Reading a nanobody interface one mutation at a time

The target is a DUF5666 domain-containing protein from Niastella, possibly just one domain of it: MAKSAKKAKPKPKPSIKTKGETVKPQALTASSLVATEAPHSQQVNIAFTFTGGLGQATAVLFRRGVLINMQSVSNSGNINFSNVQTGDVVAVNGVCAGKAVVAINTDTVPDSPEEFTAGLIIASYLIK

The starting binder is a nanobody: EVQLVESGGGLVQAGGSLRLSCVASGITFYIDKLAWYRQPPGNERDWVATIKNTKERYADSVKGRFTVSRDNAKNTLYLQMNSLEPEDTATYYCWDFDQFIWGQGTLVTVSS

Backbone model:
Amino acid sequence: MAKSAKKAKPKPKPSIKTKGETVKPQALTASSLVATEAPHSQQVNIAFTFTGGLGQATAVLFRRGVLINMQSVSNSGNINFSNVQTGDVVAVNGVCAGKAVVAINTDTVPDSPEEFTAGLIIASYLIK
Amino acid sequence: EVQLVESGGGLVQAGGSLRLSCVASGITFYIDKLAWYRQPPGNERDWVATIKNTKERYADSVKGRFTVSRDNAKNTLYLQMNSLEPEDTATYYCWDFDQFIWGQGTLVTVSS
């Protein structure tokens, strides 16, 4: 099995007290599947890196125009959404005093990573 | 349990080249999306390059000088760094987007 979402309880949160780090990802594995492999859910991780200054960002998961989930980071960190489906959209809104990079682990349109110069971060990523 | 181990860092003069390696051990993965990041002294970690399947993407600051590649038979990710500049001095880390893990890092120092 190529996709292993054995996301148990790894280091689920940032271990440091520095604000802005959202995630120490937790690892867990799935196994059985597929109603056919099917329209199954997938894990989507959005990694934010801010350099040359502070930043904040929110990722919002939409499915057919309906908000399904949202999370934010203060400074560099990761946002993880479970149960994401092909066709969902991750909307990213934020600000950065320096450079920001948004990187998503799955295939998206437009491709990631994407770099943003100081100012507003506004992007939408279709999950393929 | 998966571990990423970077190696290949060291001291190199400006204009020189260096190749970094990142070996993934533990459970074998179909390497999906892997990246190199770097952390300059006193600064935050910054993205360098990403590879997914055969598609490579690079930060603007390294385009044309660095090349990312991988050898799936060895579970190894590479970063070939050419035309190194003092600003490339940093600890380089590999990152596995699927497992959300970092390696321990390998220090690259570029002297003028």

The site on the target combines strand residues, including N45, T51, K99, V101, A103, I104 and E115, with a loop running from N105 to P113. The nanobody meets it with all three CDR loops and part of its framework. Every structure and binding outcome here comes from computation, and none is measured. Residues are numbered sequentially along each chain, not by an antibody scheme. Mutations are always in the binder, and each round is compared with the running best, initially the starting design.

The first round is K55E+A59I, both in CDR2. K55 forms a salt bridge with the target's D111, and A59 grazes the target's E115. Is the variant a predicted upgrade or downgrade? A large downgrade, with no reliable placement on the target, so it is dropped. Glutamate may repel D111 and isoleucine may crowd the interface, but this pair cannot separate the effects.

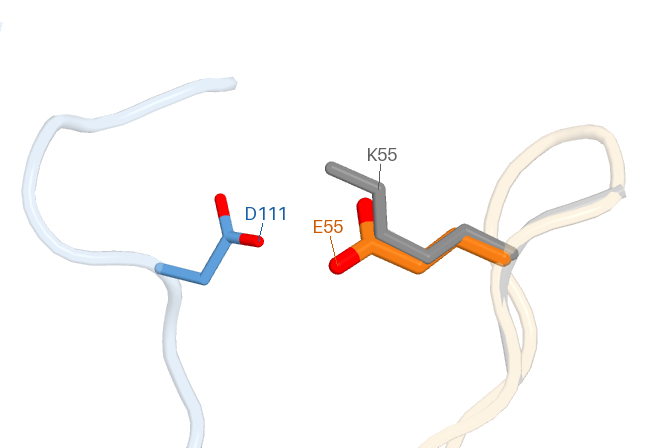
K55E near target D111, overlaid on the earlier pose, with the old side chain in gray, the new one in orange and target residues in blue. Dashes in these pictures mark polar contacts in a single prediction; some don't hold up in repeat predictions, and the text doesn't count them.

Next, A59P replaces the alanine beside the target's E115 on its own. In the model, does it tighten or loosen the complex? It loosens it, and no dependable pose emerges. Proline restricts the backbone, which could disturb the neighboring binder residue D60, whose backbone hydrogen-bonds to E115. The alanine stays.

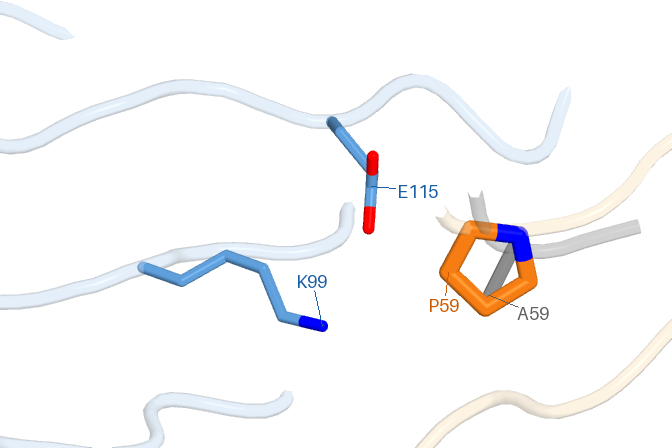
A59P with target K99 and E115.

Y30F removes a hydroxyl from a CDR1 residue that has no lasting contact with the target. Does it improve predicted binding? No, it is roughly neutral. The pose shifts, but phenylalanine finds no steady partner either, so the hydroxyl probably matters little. The running best is unchanged.

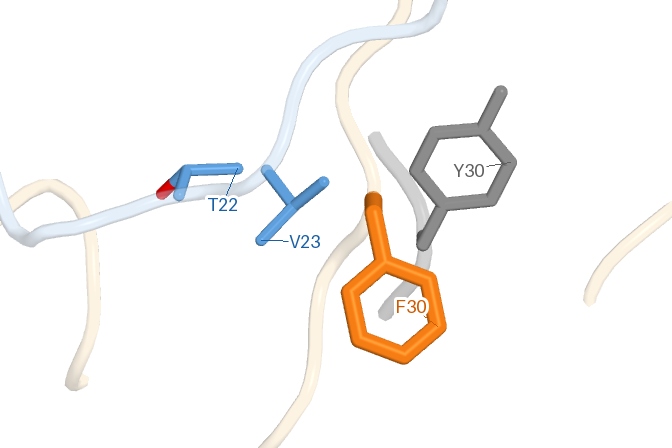
Y30F near target T22 and V23, with the old binder overlaid on the new pose.

Y30M+F100Y changes that same tyrosine along with F100 in CDR3, which rests against the target's N45 and N80. Should you prioritize this variant on its predicted binding? There is no particular reason to, since it performs about the same. In a shifted pose, M30 remains unengaged, while Y100 lies against the target's A5, K6, N45 and N105 and hydrogen-bonds to N105. New contacts need not bring a net gain, and neither mutation is kept.

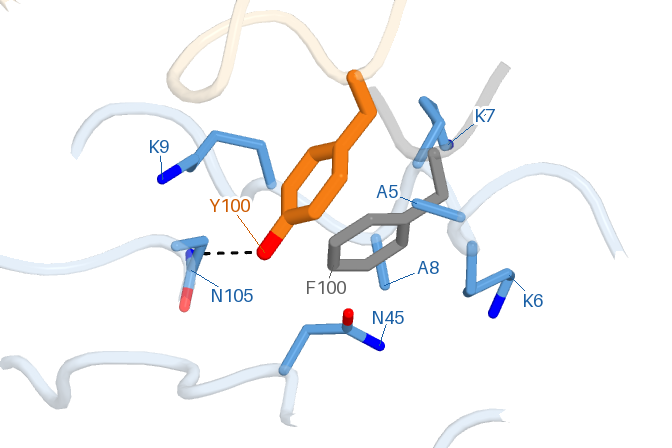
F100Y with target residues including A5, K6, N45 and N105.

Now consider K33S+R57K. K33, in CDR1, lies against the target's I104 and N105 and hydrogen-bonds to S112 and the I104 backbone. R57, in CDR2, covers the target's D111, S112 and P113, bonding to the backbone of the latter two. True or false: the variant is predicted to bind less well than the running best. False; it is predicted to bind better, and both mutations carry forward.

S33 only brushes the target's N105, while K57 keeps the packing and backbone bond at P113. As the pose shifts, the binder's K52 leaves its salt bridge with target D107 and takes over the bonds to I104 and S112, and the binder's D98 gains a hydrogen bond to N105. Shortening residue 33 may free a spot that K52 fills better, though neither mutation can be credited alone.

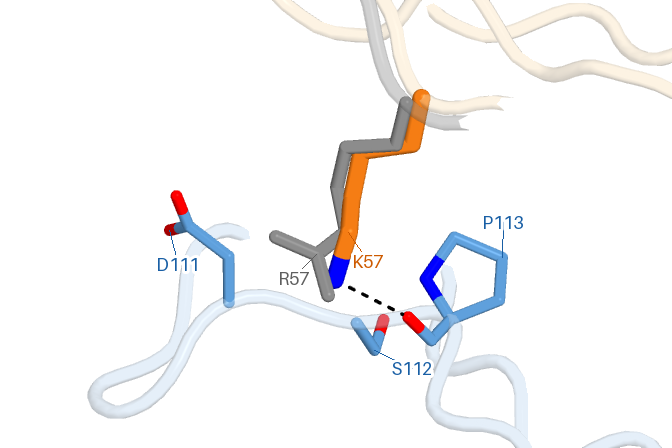
R57K with target D111, S112 and P113.

K52N shortens that CDR2 lysine, which now touches the target's T106 and hydrogen-bonds to the backbone of I104, T106 and S112, with a further bond to S112. Is this an upgrade or a downgrade for predicted binding? A large downgrade, leaving no credible pose. Asparagine can donate hydrogen bonds, but it probably lacks the reach and positive charge that suit a cluster of backbone oxygens. The lysine stays.

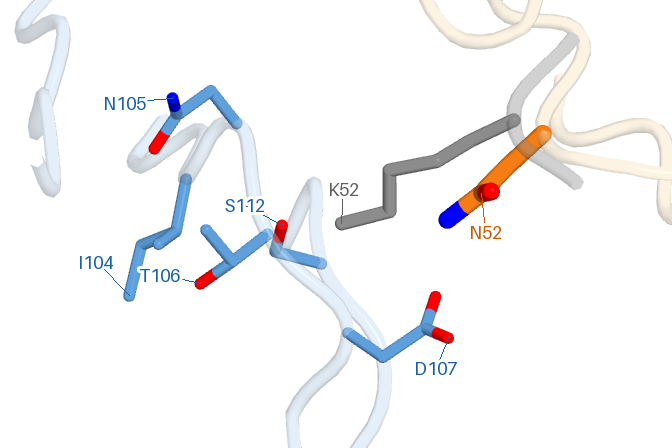
K52N beside target I104 to D107 and S112, overlaid on the earlier pose.

N53G removes the adjacent side chain, which hydrogen-bonds to the target's D107. Does the modelled complex tighten or loosen? It tightens, and N53G joins the running best. G53 makes no steady contact, and the shifted pose brings the binder's K55 near the like charge of target K128. These contacts do not explain the gain. Glycine may let CDR2 adopt a more comfortable backbone shape.

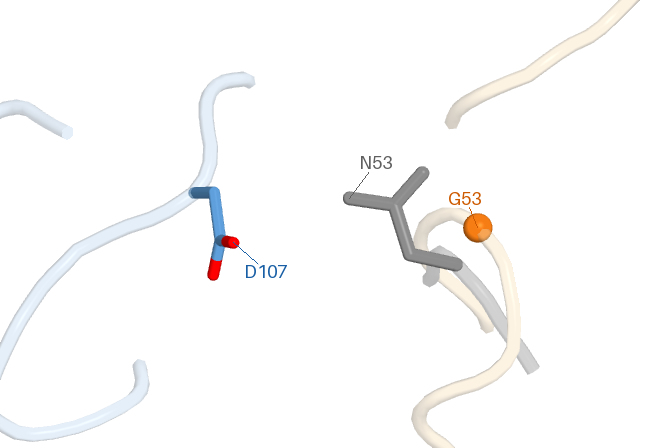
N53G with target D107.

K52R keeps the positive charge on the residue that bonds to the target's S112 and the backbone of I104 and T106. Does it improve predicted binding? No, it makes it worse, and is set aside. In a shifted pose, arginine bonds to the I104 and S112 backbone and forms a salt bridge with target D107, but loses the bond to T106. Its broad, flat tip probably fits this loop less well than lysine's compact amine.

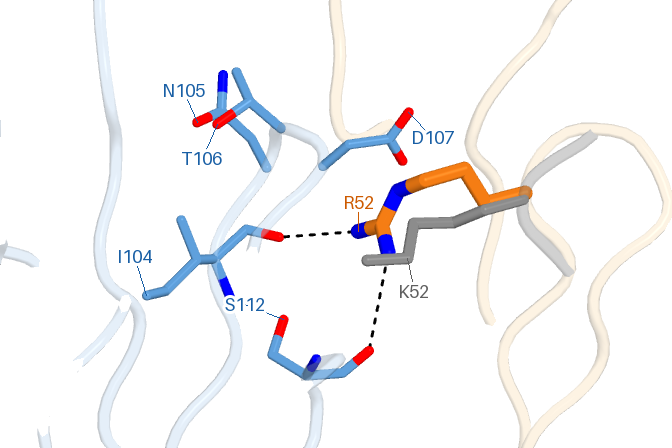
K52R beside target I104 to D107 and S112, with the old binder overlaid on the new pose.

K52F+A59L puts hydrophobic residues in place of the lysine bonded to the target loop and the alanine skimming target E115. Do the predictions give you reason to prioritize it? No, deprioritize it; predicted binding falls sharply and the model cannot settle on a pose. Phenylalanine cannot supply lysine's hydrogen bonds, and leucine may be too bulky, but their shares of the loss are unknown.

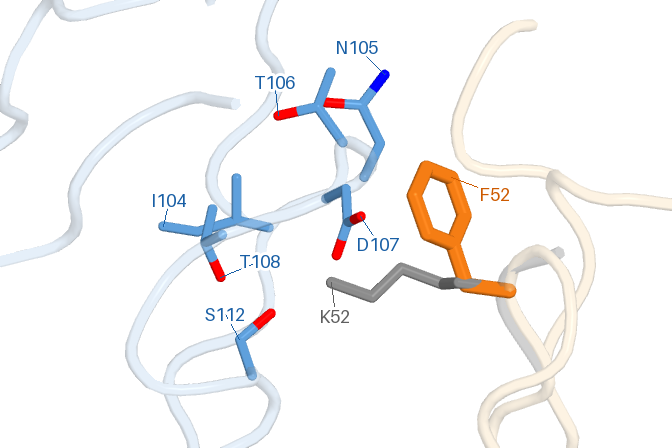
K52F beside target I104 to T108 and S112, overlaid on the earlier pose.

A59V is a smaller enlargement of the alanine next to the target's E115. True or false: predicted binding falls below that of the running best. True, and by a wide margin, so it is discarded. Valine only grazes the target's K99 and E115, the pose moves, and the binder's D60 loses its backbone bond to E115. A branched side chain seems to push this edge of the interface out of place.

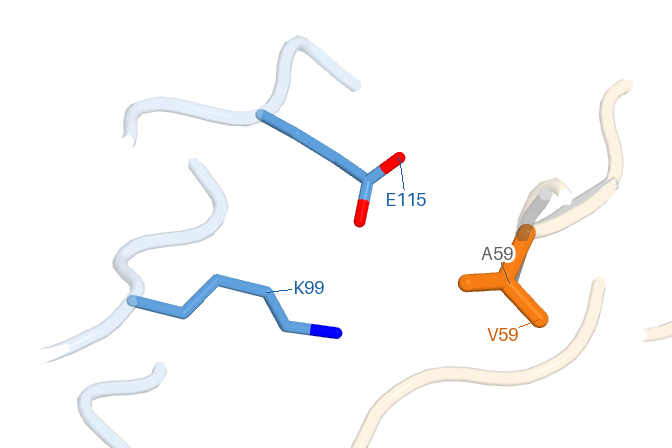
A59V near target K99 and E115, with the old binder overlaid on the new pose.

A59E puts an acid at the same lightly touching position, near both K99 and E115 of the target. Is it a predicted upgrade or downgrade? A downgrade, and A59 stays. E59 sits close to the like charge of E115. Elsewhere, the binder's F97 gains a backbone hydrogen bond to target N45 and its F100 touches target N78, but these apparently cannot offset the added bulk and repulsion.

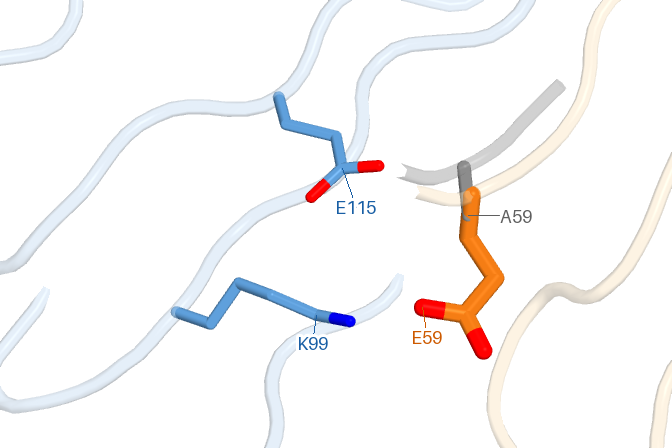
A59E with target K99 and E115.

K52T offers a short hydroxyl-bearing side chain where lysine bonds to the target's I104, T106 and S112. Does it tighten or loosen the computed complex? It loosens it greatly, with no trustworthy pose, and is dropped. Like asparagine, threonine is uncharged and probably too short to bridge the loop.

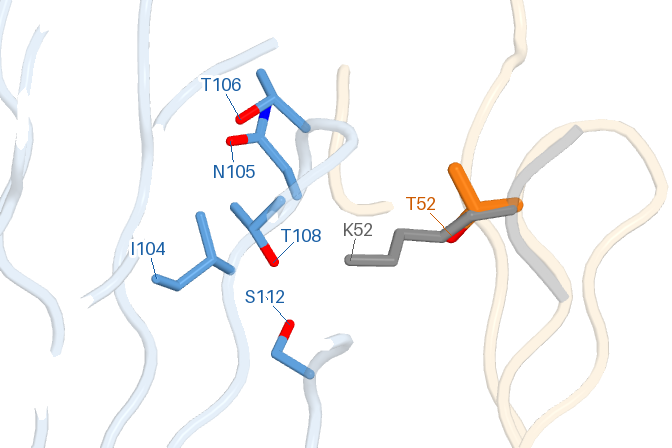
K52T beside target I104, N105, T106, T108 and S112, overlaid on the earlier pose.

S33G trims the serine introduced earlier, which in the running best hydrogen-bonds to the backbone of the target's N105. Does it improve predicted binding? No, it makes it worse, so serine stays. Glycine has no steady contact with the target. A small residue here probably still benefits from a hydroxyl, and glycine may also make CDR1 too flexible.

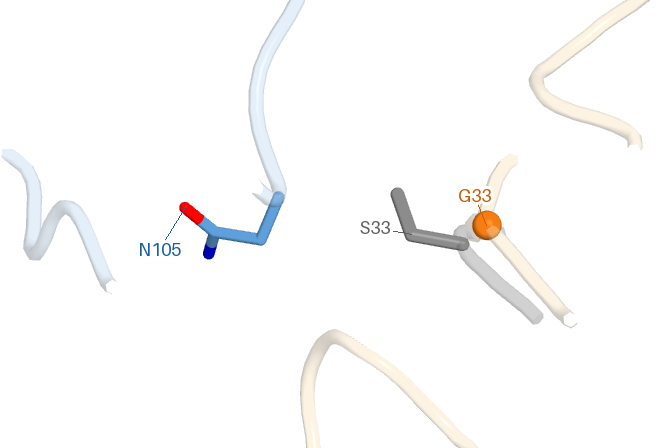
S33G with target N105.

D98L replaces the CDR3 aspartate that hydrogen-bonds to the target's N105. Should you prioritize it, going by the model? No; predicted binding drops steeply and no convincing pose remains. Leucine is similar in shape, but its side chain cannot accept a hydrogen bond, which suggests that this polar contact helps position CDR3. D98 is retained.

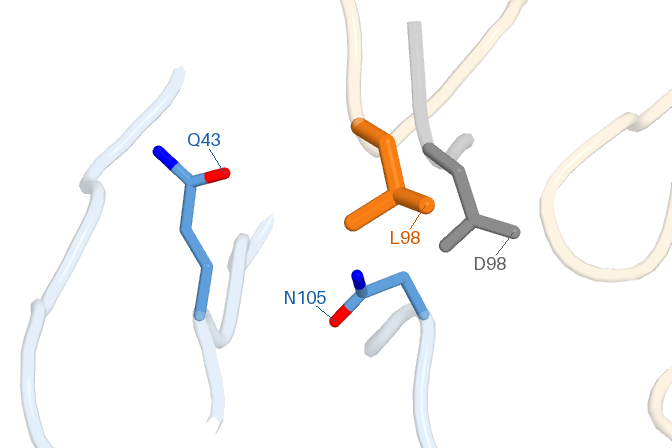
D98L with target Q43 and N105.

K52H places a polar ring where lysine bonds to the target's I104, T106 and S112. True or false: the variant is expected to bind less well than the running best. True, far less well, and it has no reliable pose. Histidine is shorter, stiffer and mostly uncharged at neutral pH. Of the residues tried here, only lysine seems to combine the right reach, charge and tip size, and it stays.

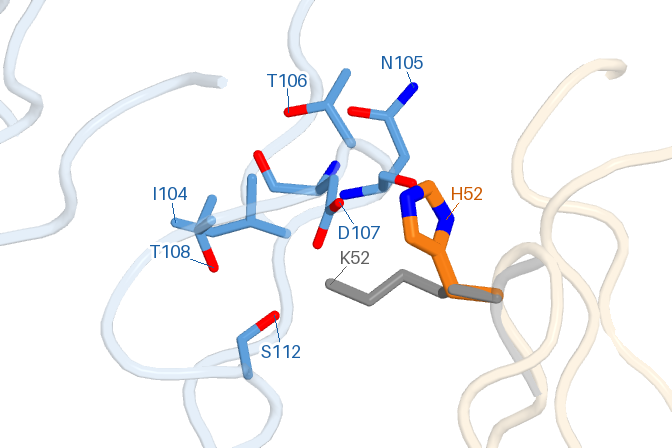
K52H beside target I104 to T108 and S112, overlaid on the earlier pose.

A59K swaps the alanine's glancing contact with the target's E115 for a side chain of opposite charge to that glutamate. Is the model's verdict an upgrade or a downgrade? A downgrade, and it is not kept. The salt bridge does form, but the pose shifts, the binder's D60 loses its backbone bond to E115, and its E44 leaves target T51. Since either charge does worse, as do valine and proline, this position probably needs a small residue that leaves the backbone undisturbed.

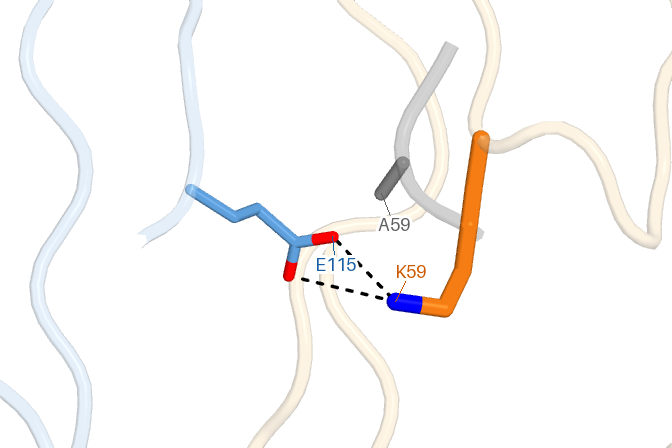
A59K with target E115.

F97Q exchanges an aromatic ring for an amide in CDR3, where F97 rests on the target's A103 and N105. In the model, does the complex tighten or loosen? It tightens greatly, and F97Q enters the running best. Q97 hydrogen-bonds to the backbone of target N45 and A103, makes a further bond to N45, and lies against N45 and N105. The pose shifts, bringing the binder's W95 onto target A47. Glutamine can both donate and accept hydrogen bonds, so it likely satisfies polar groups that the ring could only cover.

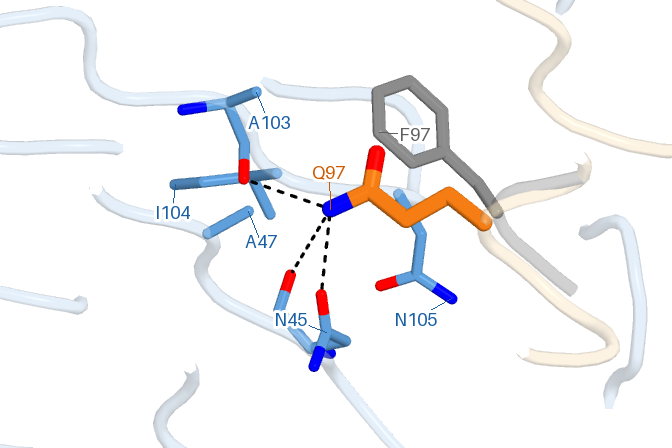
F97Q near target N45, A47, A103, I104 and N105, with the old binder overlaid on the new pose.

Y58F removes the hydroxyl from a CDR2 tyrosine that just brushes the target's E115. Does it improve predicted binding? No, it is roughly neutral and is not adopted. The pose shifts and F58 has no steady contact, suggesting that the original touch contributes little.

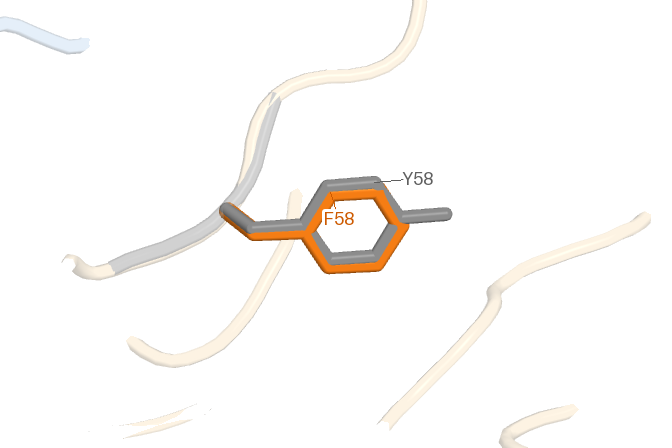
Y58F, with the old binder overlaid on the new pose and no target residue close enough to draw.

The best design overall carries K33S+N53G+R57K+F97Q. It is predicted to bind far better than the starting nanobody, with a confidently modelled interface: EVQLVESGGGLVQAGGSLRLSCVASGITFYIDSLAWYRQPPGNERDWVATIKGTKEKYADSVKGRFTVSRDNAKNTLYLQMNSLEPEDTATYYCWDQDQFIWGQGTLVTVSS

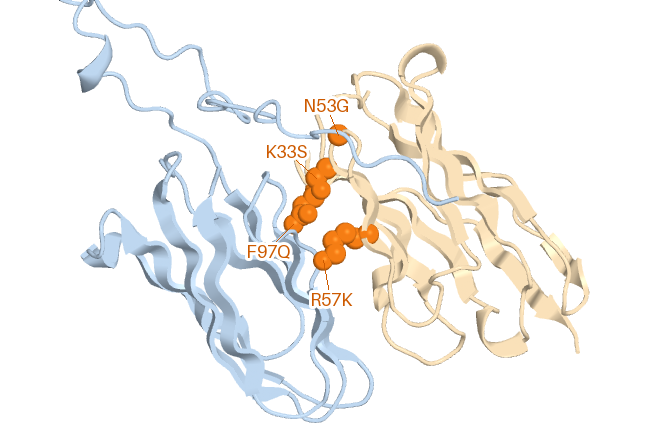
The whole final complex, with the target in pale blue, the binder in pale orange and the side chains that differ from the start as orange spheres.

For this target, the predictions favor well-placed hydrogen bonds, many to its backbone. They favor lysine at binder position 52, reaching the target's I104, T106 and S112; glutamine at 97, bridging N45 and A103; and aspartate at 98, paired with N105. Around these, they favor serine at 33, adopted together with lysine at 57, glycine at 53 and alanine at 59.

The final model also places binder W47 on the target's V101, P113 and E115, binder D46 in a salt bridge with target K99, and binder K55 in salt bridges with target D107 and D111, though no round tests these positions alone. Binder positions 30 and 58 appear tolerant of the changes tried. The predictions argue against replacing K52, enlarging A59, stripping S33 to glycine or putting a hydrophobic residue at 98, and against gaining a salt bridge at the cost of a hydrogen bond involving the backbone.